Target, an IrrE N-terminal-like domain-containing protein from Corynebacterium: MKGFYHHPSRTISLRNNLSERQLRSTLAHELGHAMRGDVPTSGVFAEHIERRADEFAARLLISPIEYRLAESLHDGHIGAIAYELGVTVRLVEVWRDMHDRITA

Starting binder, a nanobody: QVQLQESGGGLVQPGGSLRLSCAASGLVSRILAMGWFRQAPGKEREFVAMIFRFTKFADYADSVKGRFTISRDNGKNTVYLQMDSLKPEDTAVYYCAAVSLHIRSPFVVQLNYSWGQGTQVTVSS

Predicted starting complex, target first:
Amino acid sequence: MKGFYHHPSRTISLRNNLSERQLRSTLAHELGHAMRGDVPTSGVFAEHIERRADEFAARLLISPIEYRLAESLHDGHIGAIAYELGVTVRLVEVWRDMHDRITA
Amino acid sequence: QVQLQESGGGLVQPGGSLRLSCAASGLVSRILAMGWFRQAPGKEREFVAMIFRFTKFADYADSVKGRFTISRDNGKNTVYLQMDSLKPEDTAVYYCAAVSLHIRSPFVVQLNYSWGQGTQVTVSS
Repeated sequence: MKGFYHHPSRTISLRNNLSERQLRSTLAHELGHAMRGDVPTSGVFAEHIERRADEFAARLLISPIEYRLAESLHDGHIGAIAYELGVTVRLVEVWRDMHDRITA
Repeated sequence: QVQLQESGGGLVQPGGSLRLSCAASGLVSRILAMGWFRQAPGKEREFVAMIFRFTKFADYADSVKGRFTISRDNGKNTVYLQMDSLKPEDTAVYYCAAVSLHIRSPFVVQLNYSWGQGTQVTVSS
């Protein structure tokens, strides 16, 4: 677990061995939980809550303009795009999924 | 400390519109984001919308997306919730929230929430 949001204490904790991109992405994800007041949940409901936090992080850290430039520069290569944007590949994937739904 | 003052609640027919306002005062320099939660009778408080203070990023609950718009007034520490196409299900007490961060270490961040007193929104058929 790279990070955790504890709602009763309103505290975000981050693992101390993360890369800069992982730290930024993980903090944004945990902020997604914090902004919505999420509590720990298990099962199918946990997957929905985690997806919302990922989508929050992607919207916070990735702008459409910056993404368009990074995609053009790196010919759609996802690893290079993630490096350029300073986020994890996972967040680029989340951003693409959201953007495809919007543009379709 | 942050004080929040809400206004704009009321009674409206289905399909109608309301605009909520929330003004922050006090130690406003540390506010990261402001937004709205709501609580219907017998239900838990739920997230409605949140906007970051210094960006255009805003987040919405799925149940209000496309109908509600959160915005802020530059330089006044005030946020607005424009509520269009209101439904009876939107009936609730709406609470303004302001969130600030306290960094306890490079790996531990604590959030401070400030809450308004709430304003009633009633959408009656």

Residues are numbered sequentially along each chain, without an antibody numbering scheme. The binder's CDR3 pairs backbone to backbone with a target strand at Arg10, Ile12 and Leu14. Its CDR2 and nearby framework rest on the target's helical residues Met35, Arg36, Phe56, Arg59 and Leu60.

Every structure and binding outcome here is a computed prediction, with nothing measured. Each design edits the best one so far, called the parent.

## Design 1

Q: How would D59Q and V109T change engagement with the target?

A: Predicted engagement weakens sharply, and no reliable pose emerges. In the parent, CDR2's Asp59 forms salt bridges with target Arg36 and Arg59, which neutral glutamine cannot do. Threonine adds a hydroxyl where CDR3 pairs with target Ile12. Either edit could be responsible.

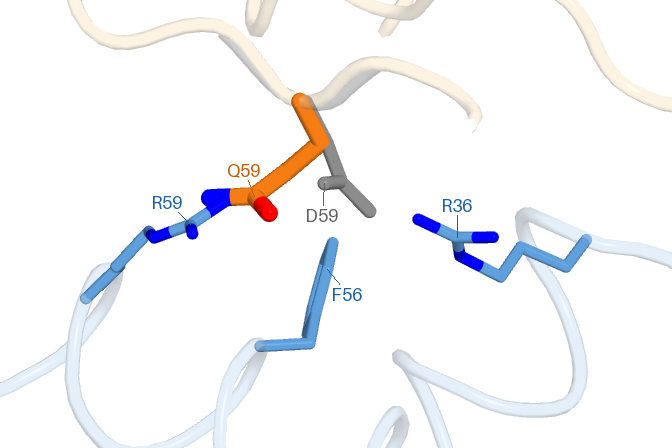
D59Q is laid onto the parent's pose near target Arg36, Phe56 and Arg59, with the old side chain gray, the new orange and the target blue. In every panel, a dashed line is a polar contact in that particular model; only those that persist from model to model count as bonds in the text.

## Design 2

Q: With F57Q, V108Y and Q110D, does binding go up or down?

A: Far down, by prediction, and the binder cannot be placed confidently. Its Phe57 lies against target Phe56, Arg59 and Leu60, a largely greasy surface that probably suits glutamine poorly. The accompanying CDR3 edits prevent assigning blame.

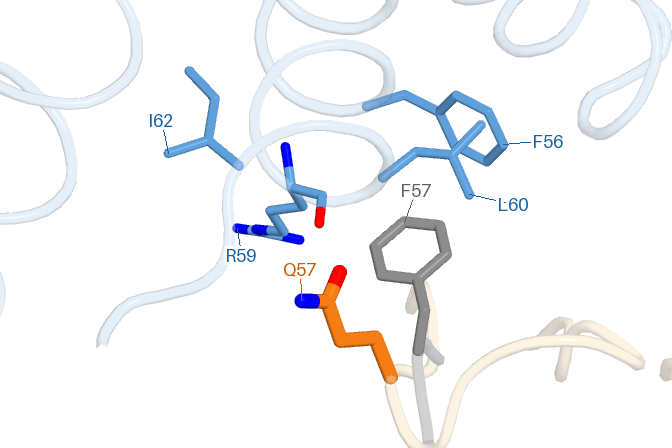
F57Q is overlaid on the parent's pose beside target Phe56, Arg59 and Leu60.

## Design 3

Q: The variant with F52R and Q110V binds about as well as the parent: true or false?

A: False; it is predicted to bind far worse, with no trustworthy pose. Arginine brings charge where the binder's Phe52 meets hydrophobic target Phe56 and Leu60. Valine cannot make Gln110's hydrogen bond to the target's Ser9 backbone. Both losses may matter.

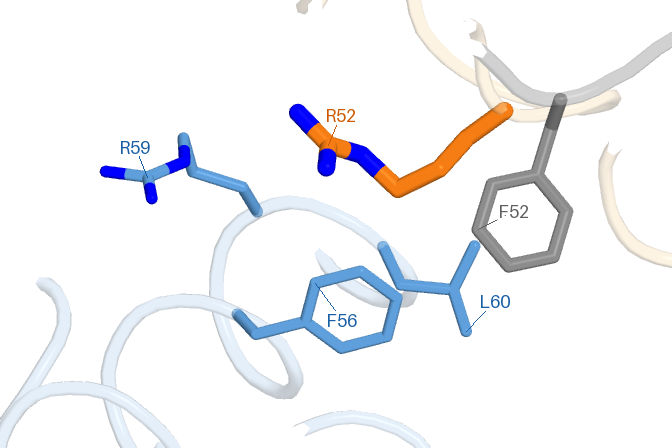
F52R is shown with target Phe56, Arg59 and Leu60.

## Design 4

Q: Do T55R and V109I tend to improve or spoil binding?

A: They improve predicted binding, and this becomes the parent. CDR2's Thr55 has no lasting contact, whereas the longer arginine reaches target Leu60 and hydrogen-bonds to its backbone. Ile109 keeps the strand pairing and adds packing against target Leu14. The binder's Ala58 backbone also gains a hydrogen bond to target Arg59. Extra reach plausibly helps at both edited sites.

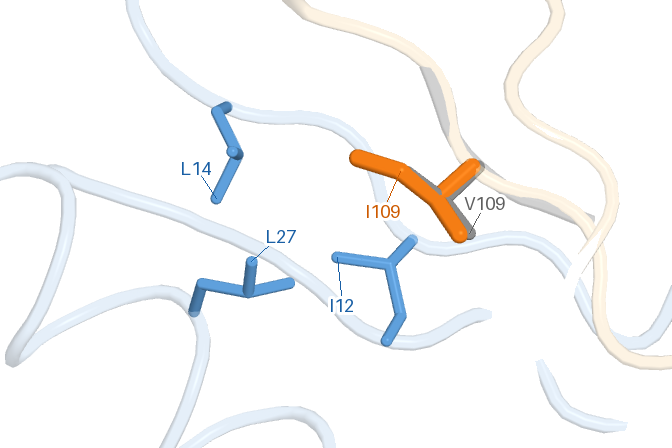
V109I is shown among target Ile12, Leu14 and Leu27.

## Design 5

Q: Are F57A and P106A predicted to strengthen or weaken binding?

A: They are predicted to weaken it. Binder Ala57 still touches target Leu60 but loses Phe56 and Arg59. CDR3's Pro106 only grazes the target, so the missing aromatic ring is the likelier cause. New contacts further along CDR3 do not compensate.

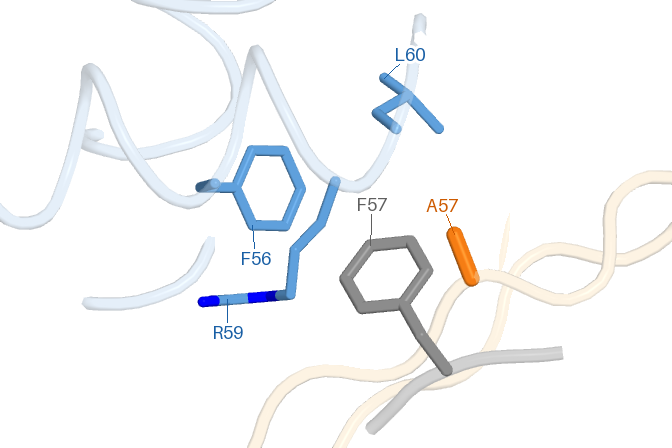
F57A is shown against target Phe56, Arg59 and Leu60.

## Design 6

Q: Which direction does binding move with I109S and Q110E?

A: Steeply downward in the prediction, leaving no dependable pose. Serine gives up the hydrocarbon that the binder's Ile109 sets against target Leu14, and glutamate adds a charge next door. Strand pairing may need nonpolar support, though neither edit is tested alone.

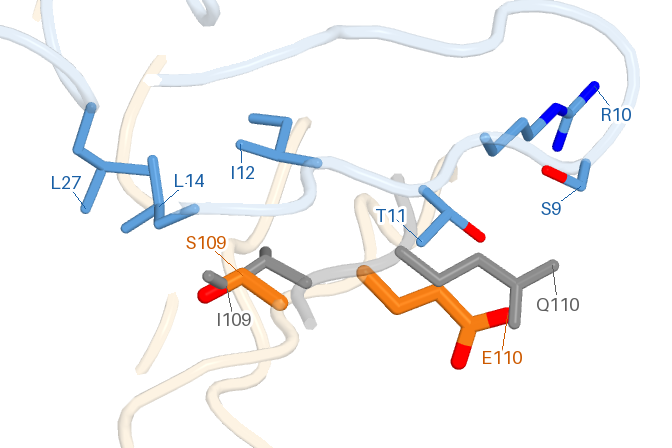
I109S and Q110E appear beside the target strand around Ile12 and Leu14.

## Design 7

Q: What do F52L, F107L and Y113F do to engagement?

A: They strengthen predicted engagement, and all are carried forward. CDR3's Leu107 keeps its backbone bond to target Leu14 and now packs against it too. Binder Phe113 lacks the hydroxyl that bonded to target Ala34's backbone, and rests on Arg10 instead. CDR2's Leu52 only brushes target Leu60, so a ring seems dispensable there. The credit cannot be divided.

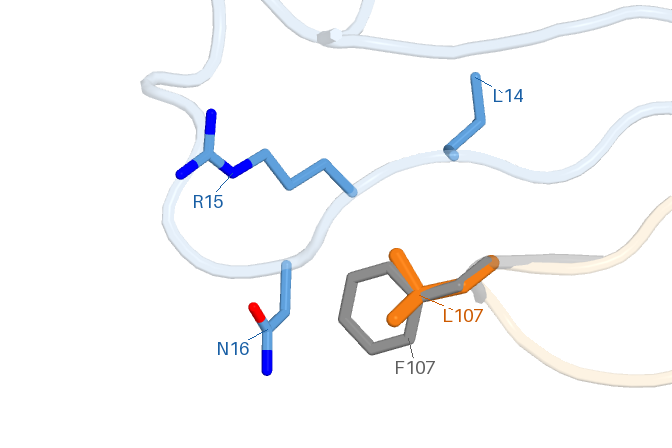
F107L is shown with target Leu14, Arg15 and Asn16.

## Design 8

Q: For A33S with D59Y, in which direction does binding change?

A: Predicted binding deteriorates. Binder Tyr59 hydrogen-bonds to target Arg36 and the backbone of target Arg52, but the salt bridges are gone. CDR1's Ser33 loosens alanine's contact with target Met35. Neutral hydrogen bonds may be a poor exchange for charge pairing, and a hydroxyl may suit methionine less than a methyl does.

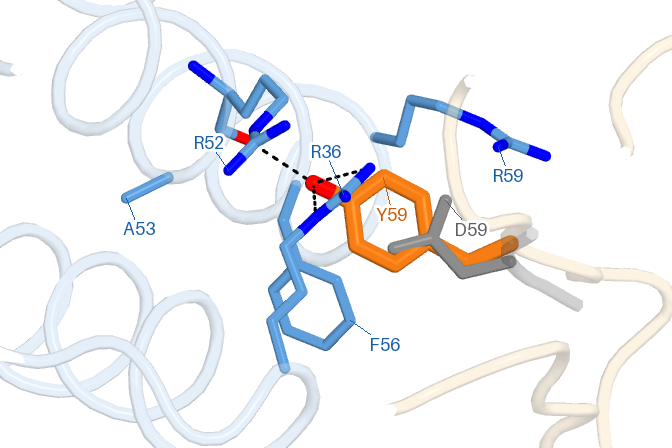
D59Y is shown with target Arg36, Arg52, Phe56 and Arg59.

## Design 9

Q: True or false: F57D with I109V leaves binding about equal to the parent's?

A: False; predicted binding is far worse. Binder Val109 keeps isoleucine's contacts with target Ile12 and Leu27. Binder Asp57 touches target Arg59 but loses Phe56 and Leu60, and neighbouring Ala58 loses its hydrogen bond. That points to position 57, where hydrophobic cover seems worth more than an acid near arginine.

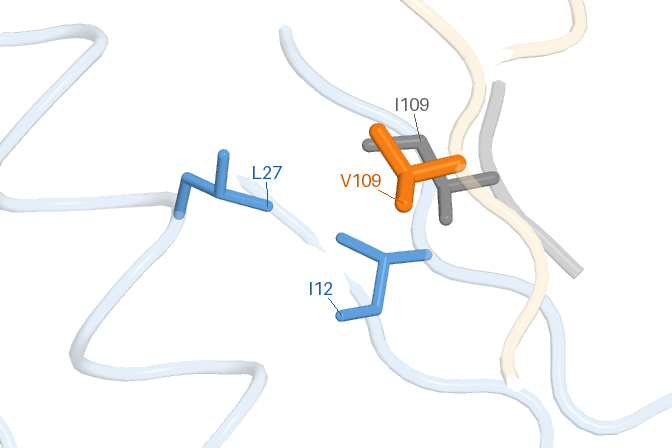
I109V is shown with target Ile12 and Leu27.

## Design 10

Q: Do I109K, L111N and F113Y help or harm binding?

A: They harm predicted binding severely, and no convincing pose remains. In the parent, Ile109 meets target Leu27, while Leu111 meets Ile12 and Ala34. Putting a charge and an amide against these nonpolar residues is probably costly. Tyrosine at 113, already present in earlier parents, is less suspect.

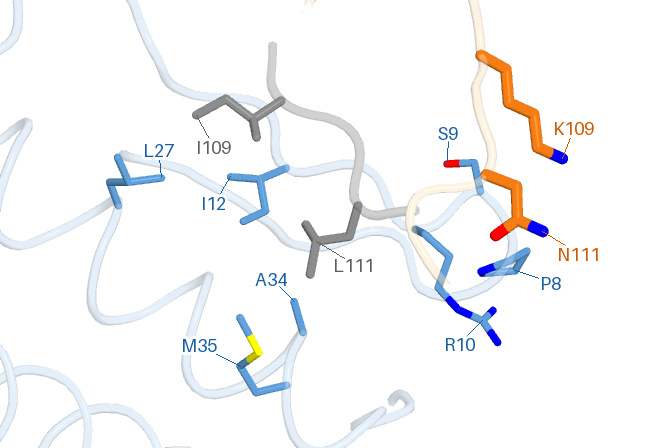
I109K and L111N are laid onto the parent's pose near target Ile12, Leu27 and Ala34.

## Design 11

Q: Should R55Y, D59S, P106Y and Q110W strengthen or weaken binding?

A: They are predicted to weaken it greatly, with the pose left uncertain. CDR2 gives up the acid that pairs with target Arg36 and Arg59, and the arginine that bonds to Leu60's backbone. CDR3 gains bulky rings at lightly touching positions. No single cause can be picked out.

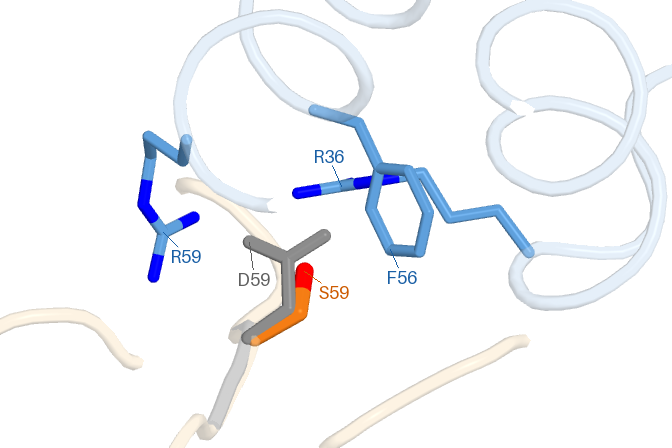
D59S is overlaid on the parent's pose near target Arg36, Phe56 and Arg59.

## Design 12

Q: Which way does binding move with L32I and A58T?

A: Upward in the prediction, making this the parent. CDR1's Ile32 skims target Met35 as leucine does, and CDR2's Thr58 keeps the backbone hydrogen bond to target Arg59. The contacts do not explain the gain.

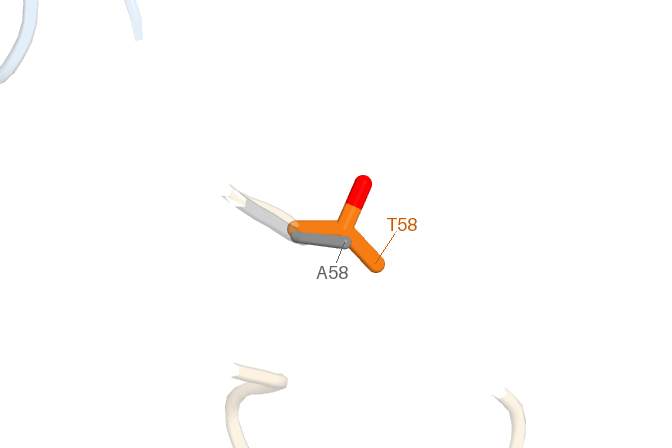
A58T is shown, with no target residue close enough to draw.

## Design 13

Q: How would R55Y, L107G and L111I affect engagement?

A: Modelled engagement weakens greatly. Binder Tyr55 still touches target Leu60 but loses the hydrogen bond to its backbone. Binder Gly107 keeps the strand pairing but has no side chain to set against target Leu14 and Asn16. Ile111 preserves leucine's contacts, so the other edits look more responsible.

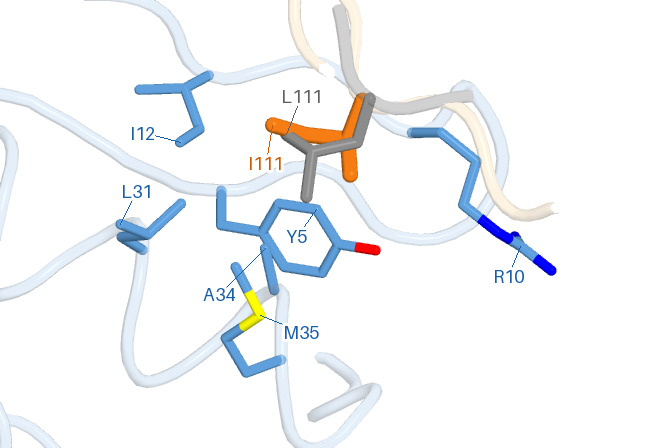
L111I is shown among target Arg10, Ile12 and Ala34.

## Design 14

Q: With H102S and L111A, does binding rise or fall?

A: Predicted binding falls a long way. Binder position 102 makes no regular contact before or after. Binder Ala111 keeps the backbone pairing with target Arg10 but no longer reaches Ile12 or Ala34. In this pose, the shorter side chain probably leaves a hydrophobic gap.

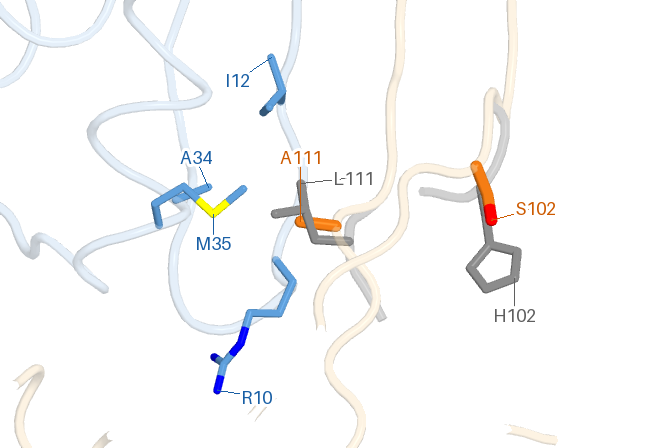
L111A and H102S are shown with target Arg10, Ile12, Ala34 and Met35.

## Design 15

Q: A33V, V99I, L111A and N112T together bind about as well as the parent: true or false?

A: False; the variant is predicted to bind better and becomes the parent. The pose shifts. The binder's enlarged Val33 and Ile99 move from target Met35 to Leu31, and framework Phe47 picks up Met35. Binder Ala111 now pairs with target Ile12 instead of Arg10 and packs against it, while Thr112 grazes the strand. The backbones of binder Thr58 and Tyr60 lose their hydrogen bonds to the target.

L111A also appears in the much weaker design 14, so alanine's fit seems to depend on the accompanying edits and the shifted pairing.

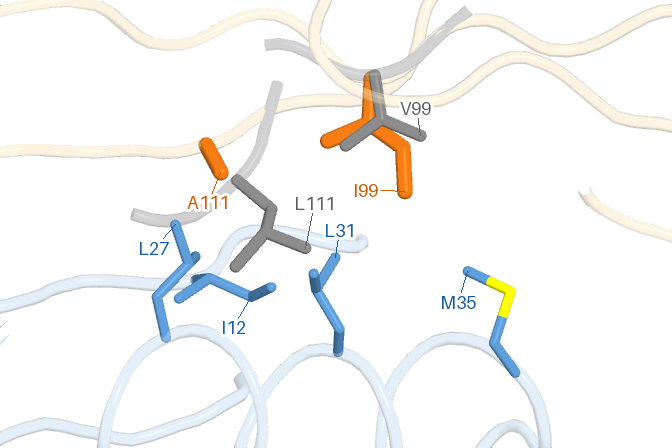
L111A and V99I are shown near target Ile12, Leu27, Leu31 and Met35, with the parent laid onto the variant's pose.

## Design 16

Q: Do R104P, L107E and V108L tend to improve or spoil binding?

A: Neither; predicted binding stays about level, and the parent is kept. Binder position 104 remains out of steady contact, and Leu108 touches the strand only lightly. Binder Glu107 keeps the backbone bond to target Asn16. In the shifted pose, position 107 seems to work through its backbone, which would explain why a charge is tolerated.

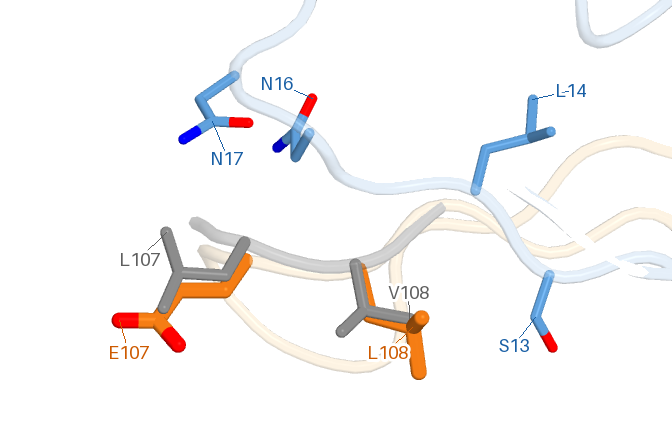
L107E and V108L are shown with target Ser13, Leu14 and Asn16.

## What the target wants

The best overall is design 15, predicted to bind far better than the starting nanobody, in a confidently modelled pose: QVQLQESGGGLVQPGGSLRLSCAASGLVSRIIVMGWFRQAPGKEREFVAMILRFRKFTDYADSVKGRFTISRDNGKNTVYLQMDSLKPEDTAVYYCAAISLHIRSPLVIQATFSWGQGTQVTVSS

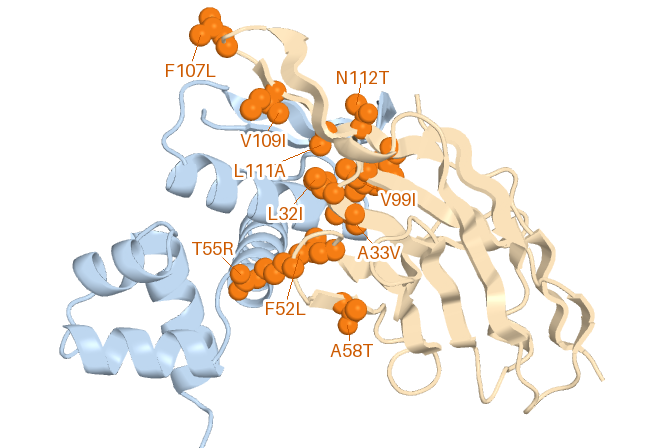
The final complex shows the target in pale blue, the binder in pale orange and side chains changed from the start as orange spheres.

The predictions favor a CDR3 whose backbone pairs with the target's strand, finally through binder positions 107, 109 and 111 against Asn16, Leu14 and Ile12. Position 109 suits isoleucine, and 111 a nonpolar side chain sized to the pose. Binder Ile32, Val33, Ile99 and Leu101 cover target Leu27 and Leu31, while Phe47 and Met50 cover Met35, and Phe113 rests on Arg10 and Ala34.

In CDR2, they favor Phe57 over target Phe56 and Leu60, with nonpolar Leu52 alongside. Charge belongs where it has a partner: binder Asp59 with target Arg59, and binder Arg55 with target Glu66 and the backbone of Leu60 and Leu61.

They argue against polar or charged residues at binder positions 52, 57, 109 and 111, shrinking Phe57, and replacing Arg55, Asp59 or Gln110. Each warning rests on combined edits, and Gln110's is especially uncertain because it changes only in designs with other plausible faults.